Designing a minibinder for a universal stress protein

The target is a universal stress protein from Pseudomonadota, or possibly one domain of it.

Target sequence: MKKVLVAIDVARSSGNDTCIKTAQDIAGTMDGTLILLYAIEPIPRYIVPSMPAGVLAKRKFEAEEETRKLAAQYNCSDAVVREGRPATIILEYASEINADLIVLNSHDPGVARYFLGSVASRVVRRAHCSVHVVRQPDV

Starting binder, 83 residues: GMTKKELKDLQNFVFEALKIYDEGISKFNSRRKSDDDSEVDELNKIFVKYFKKYLKEYKKNPKFSKKILKEYEEELQKVVESQ

This is the structural model for those sequences.
Amino acid sequence: MKKVLVAIDVARSSGNDTCIKTAQDIAGTMDGTLILLYAIEPIPRYIVPSMPAGVLAKRKFEAEEETRKLAAQYNCSDAVVREGRPATIILEYASEINADLIVLNSHDPGVARYFLGSVASRVVRRAHCSVHVVRQPDV
Amino acid sequence: GMTKKELKDLQNFVFEALKIYDEGISKFNSRRKSDDDSEVDELNKIFVKYFKKYLKEYKKNPKFSKKILKEYEEELQKVVESQ
């Protein structure tokens, strides 16, 4: 069964729906499954001991809830949240599941149309599978 | 020791500051051309600055948290957009 990994950022105000819809359409044509991934940036280690109890757990819990809601909305077969630098996590998880395709946004929808963000650039250069970069219309 | 209310107020402030941090990191990552950790360090320093400012100001006036969050958001946005 073909596996399509779509990487999203739930902290982003827009652009996730278009990215997931595109990945859903591609997975449909491949008779494959769609897996939703959110790579959440870790908090700086030197601040972690100063965090009040429960705050970091709440941050992760809300990220997981938002990711699950999006996965349910688009009938994804799985929803995964991993902590780490986004490009690294996307590449590692794609390798872990033997993804046939990675789908991600080129940049934040509000950024200049010719720009390719560092996450997308690194994933395209380093991935061992095909990468589909979704360009967003102007918002 | 903190009172139960003081702890709750701190938890709420930090959680809101983390939302601003996450939005800023998202924008920063989508704008920058390199995967260089040194630029993230500047954003982290801003977070720490305003976390410390909250702790200092809370003792004087517990109702200033929204003002501090707005100042933090504005400073973080300036750094994100300068990259």

The site spans target helices and loops, including the stretch from E41 to E62 and the region around S118. All structures and binding outcomes here are computed, not measured. Each step applies swaps to the reference, the best binder so far.

1. Problem: Binder V14 rests on target M51, P52 and V55, binder I25 meets target E41, and binder L43 has no steady partner. Are V14S, I25M and L43A predicted to strengthen binding? Solution: No, predicted binding weakens sharply. No reliable pose emerges, and the three effects cannot be separated here.

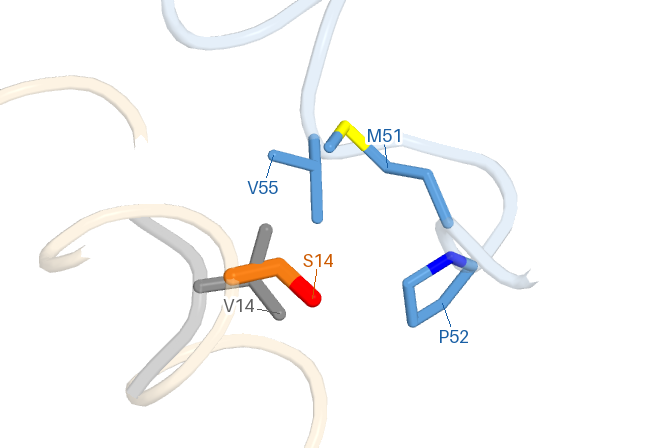
V14S beside target M51, P52 and V55, with the old side chain gray, the new one orange and target residues blue, as in every close-up. Only one of the repeated predictions is pictured each time, with dashes for its possible hydrogen bonds; the discussion ignores those that don't recur across predictions.

2. Problem: Binder Y21 grazes target P42 and I43, binder D22 pairs with target R59, and binder S30 meets target H107 and D108. What is the predicted outcome of Y21I, D22N and S30T? Solution: A large reduction. The binder's placement becomes uncertain. Removing the charge opposite R59 may contribute.

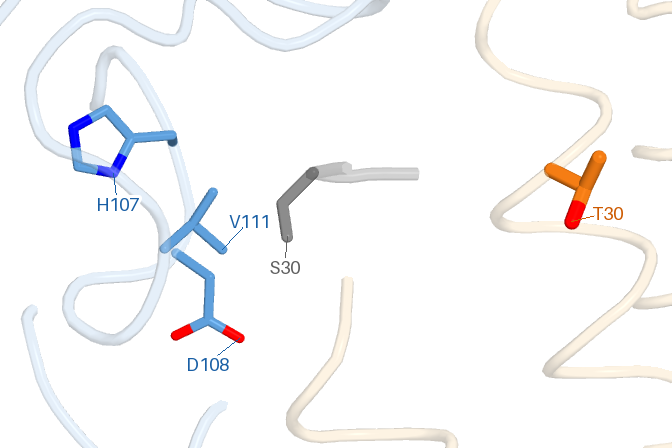
S30T, overlaid on the reference pose, near target H107, D108 and V111.

3. Problem: Binder I25 touches target E41. Binder N29 hydrogen-bonds to target E41 and S118 and touches V119, while binder D37 salt-bridges target R85. Is the I25V, N29L, D37E variant predicted to bind more tightly? Solution: No, far less tightly. It has no dependable pose. Leucine's side chain cannot hydrogen-bond, one possible cause among three swaps.

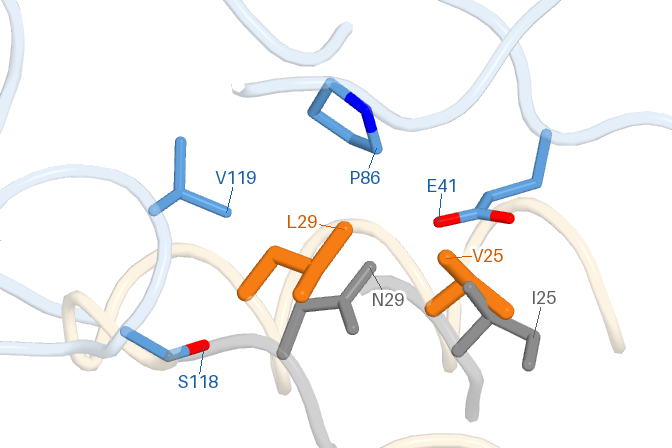
N29L and I25V, overlaid on the reference pose, near target E41, S118 and V119.

4. Problem: Binder V14 sits against target M51, P52 and V55. Does V14S alone bring stronger computed binding? Solution: No, it weakens greatly. Serine keeps target P52 and V55 but loses M51. A small polar group probably covers this nonpolar patch poorly, which could suffice to explain step 1.

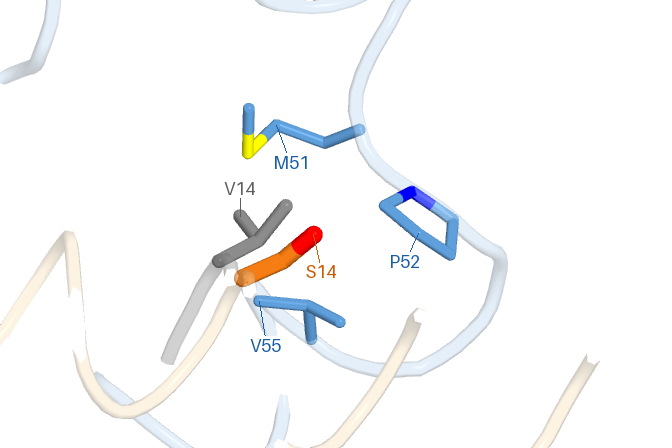
V14S beside target M51, P52 and V55.

5. Problem: Binder F15, in the first helix, lies against target K58 and E62. What is the modelled outcome of F15E? Solution: A steep reduction. No trustworthy pose remains. The ring likely covers the hydrocarbon stems of those side chains, whereas glutamate offers less surface and may repel target E62.

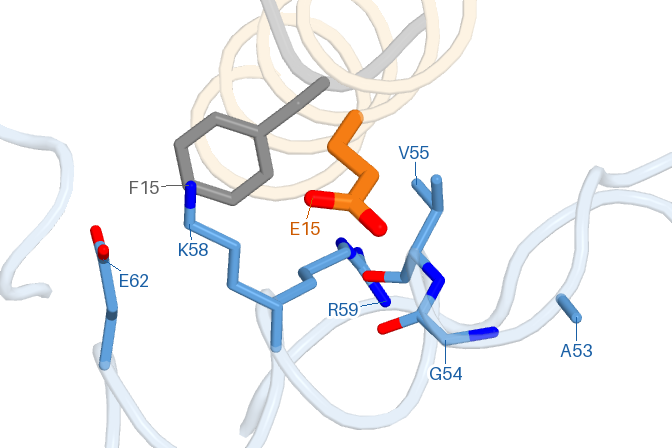
F15E, overlaid on the reference pose, near target K58 and E62.

6. Problem: Binder Y21 skims target P42 and I43, binder E23 brushes target A11, and binder I25 touches target E41. Is the Y21F, E23K, I25M variant predicted to bind more tightly? Solution: Yes, more tightly, and it becomes the reference. Binder F21 settles onto target P42 and I43, while the other two positions keep similar contacts. Dropping the hydroxyl may suit this nonpolar spot, but no swap can take sole credit.

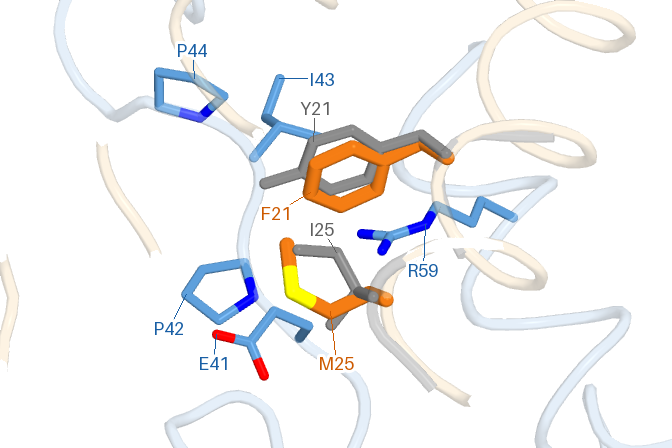
Y21F and I25M near target E41, P42 and I43.

7. Problem: Binder S26 hydrogen-bonds to target D9, binder D35 salt-bridges target R122, and binder V40 touches target R85. Are S26E, D35Y and V40W expected to strengthen binding? Solution: No, predicted binding weakens severely. The pose is unresolved. An acid facing D9, a lost salt bridge or tryptophan's bulk could each be responsible.

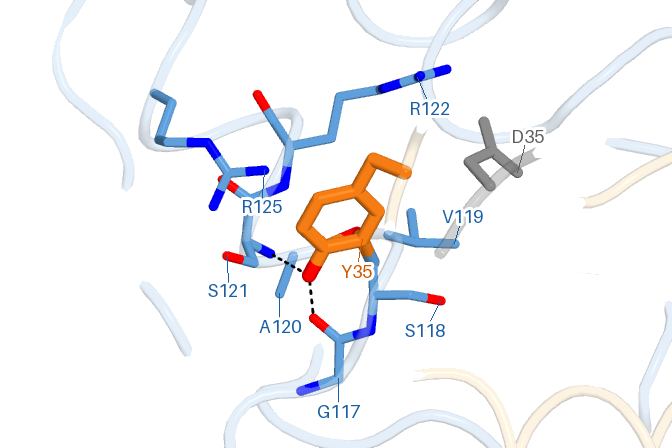
D35Y near target S118, R122 and R125.

8. Problem: Binder F51, in the second helix, rests on target S50 and M51. What is the predicted outcome of F51Y? Solution: No meaningful shift, so the reference stays. Tyrosine still touches target S50 and hydrogen-bonds to its backbone, but leaves M51. The gain and loss may cancel.

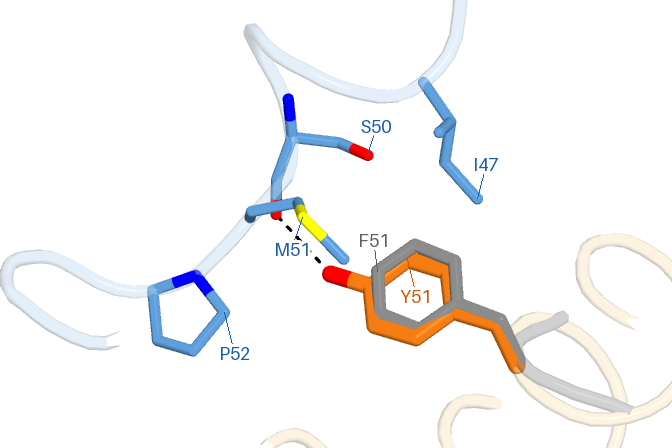
F51Y beside target S50 and M51.

9. Problem: Binder F21 lies on target P42 and I43. Is the F21E variant computed to bind more tightly? Solution: No, much less tightly. It finds no convincing pose. Placing a charge against proline and isoleucine probably costs hydration without supplying a partner.

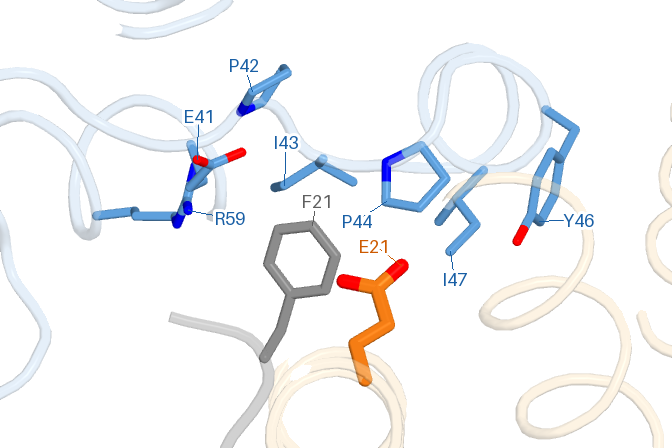
F21E near target P42 and I43.

10. Problem: Binder F47 only lightly touches target P44, I47 and M51. Does F47I bring stronger predicted binding? Solution: No, it weakens. The new isoleucine just grazes target I47, and binder V40, V48 and F51 each lose a contact. The ring may help position its helix.

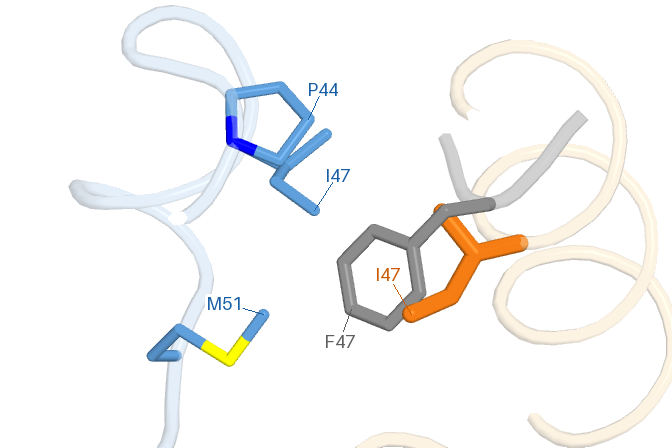
F47I near target P44, I47 and M51.

11. Problem: Binder F47 again starts in light contact with target P44, I47 and M51. What is the computed outcome of F47Y? Solution: A large reduction. Tyrosine presses more fully on target I47 and M51, so local contacts do not explain it. Elsewhere, binder contacts with target R85, S118 and V119 disappear, suggesting a shifted fit.

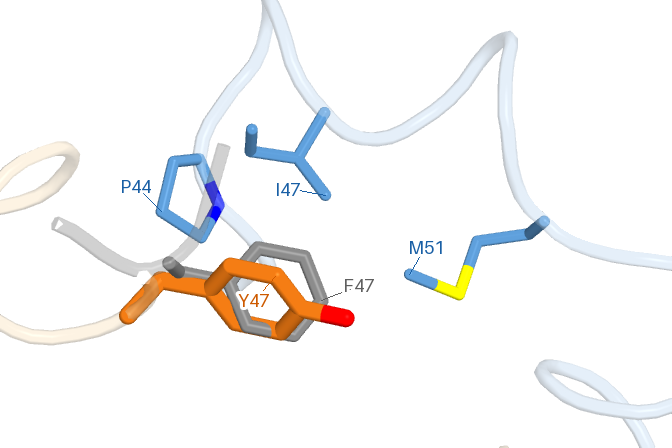
F47Y near target P44, I47 and M51.

12. Problem: Binder F51 contacts target S50 and M51. Is the F51R variant expected to bind more tightly? Solution: No, less tightly. Like tyrosine, arginine hydrogen-bonds to the target S50 backbone and leaves M51. Since tyrosine is tolerated, the missing ring or added charge is the likelier cause.

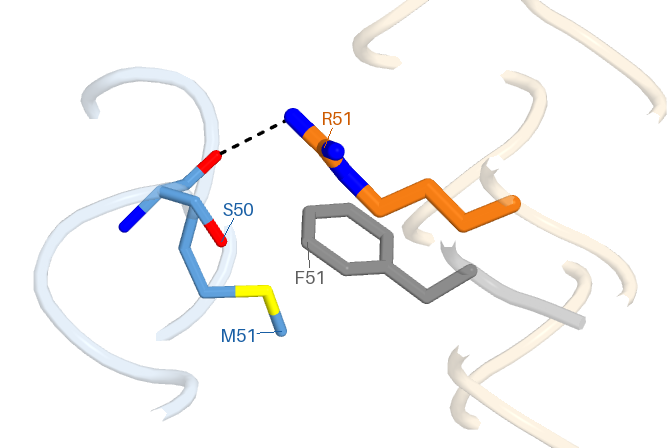
F51R beside target S50 and M51.

13. Problem: Binder D22 salt-bridges target R59, binder R31 touches target V111, and binder S34 skims target S118. Do D22Q, R31H and S34T bring stronger modelled binding? Solution: No, it weakens greatly. Glutamine forms only a hydrogen bond with target R59, while the other two positions keep their contacts. As in step 2, the lost charge is a suspect, though never tested alone.

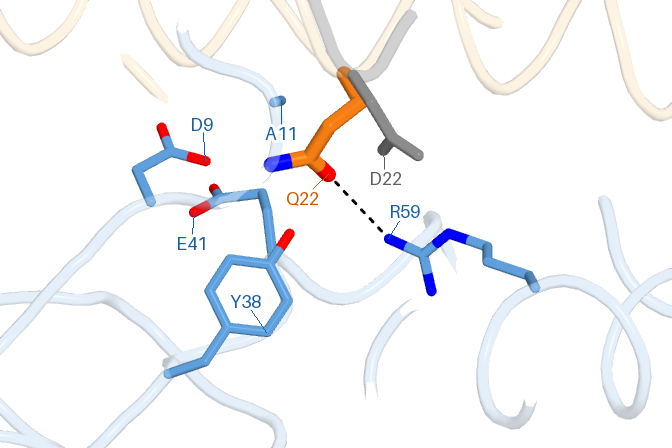
D22Q near target E41 and R59.

14. Problem: Binder V14 nestles against target M51, P52 and V55. What is the predicted outcome of V14W? Solution: A reduction. Tryptophan keeps all three partners and reaches target I47, but binder F51 loses target M51. The large ring may crowd its neighbors.

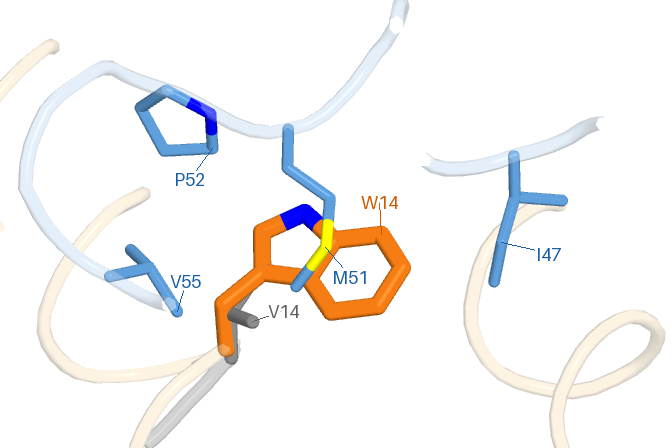
V14W among target I47, M51, P52 and V55.

15. Problem: Binder K27, in the first helix, scarcely touches target D108. Is the K27L variant predicted to bind more tightly? Solution: Yes, more tightly, and it becomes the reference. Leucine and neighboring binder S26 both now rest on target R12, although binder S30 loses target H107. Leucine probably covers the arginine's stem while removing a nearby like charge.

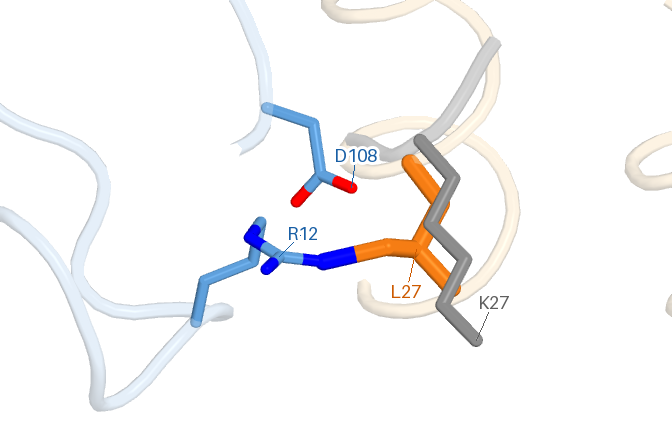
K27L near target R12 and D108.

16. Problem: Binder F21 covers target P42 and I43, binder M25 meets target E41, and binder V48 touches target Y46 and I47. Are F21L, M25F and V48A predicted to strengthen binding? Solution: No, it weakens. Binder F25 keeps target E41, but the new leucine only brushes target I43 and the alanine loses target Y46. Binder L27 also leaves target R12. Thinner nonpolar coverage is a plausible cause.

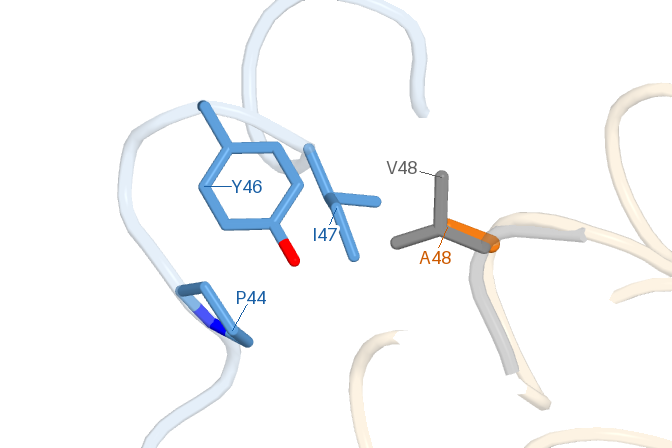
V48A near target P44, Y46 and I47.

17. Problem: Binder Q11 hydrogen-bonds to the target A53 backbone and, like binder V14, touches target P52 and V55. Binder F51 meets target I47, S50 and M51. What is the computed outcome of Q11M, V14M and F51Y? Solution: A large reduction. Both methionines miss target V55, and the A53 bond vanishes. Tyrosine hydrogen-bonds to target S50 but leaves I47 and M51. F51Y was neutral earlier, which casts suspicion on the methionines.

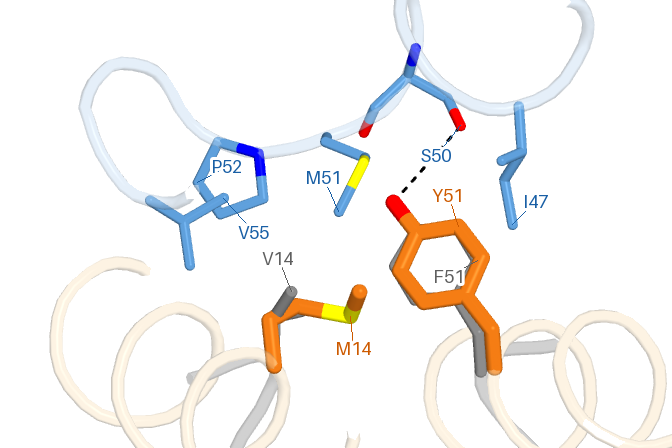
F51Y and V14M near target S50, M51, P52 and V55.

The best design comes from step 15. It carries Y21F, E23K, I25M and K27L and is predicted to bind better than the start, with a confidently modelled interface.

Final binder: GMTKKELKDLQNFVFEALKIFDKGMSLFNSRRKSDDDSEVDELNKIFVKYFKKYLKEYKKNPKFSKKILKEYEEELQKVVESQ

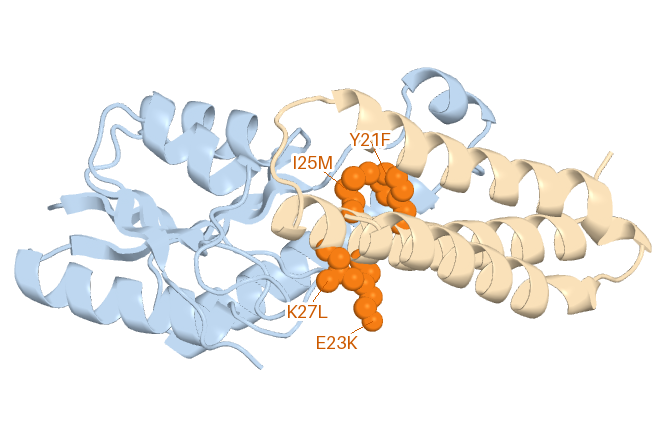
The final complex, with the target pale blue, the binder pale orange and side chains changed from the start as orange spheres.

The predictions favor well-fitted nonpolar side chains along much of this site. On the binder's first helix, that means valine at 14 against target P52 and V55, phenylalanine at 15 against target K58 and E62, phenylalanine at 21 on target P42 and I43, and leucine at 27 on target R12. On the second helix, they favor phenylalanine at 47 and either phenylalanine or tyrosine at 51, around target M51 and S50.

Less certainly, because these positions change only alongside others, they favor keeping binder V48 and the polar links: binder Q11 to target A53, binder S26 to target D9, binder N29 to target E41, and binder D22, D35 and D37 to target R59, R122 and R85 respectively.

The predictions disfavor glutamate at binder 15 or 21, serine or tryptophan at 14, isoleucine or tyrosine at 47, and arginine at 51. An added contact is no guarantee of stronger predicted binding.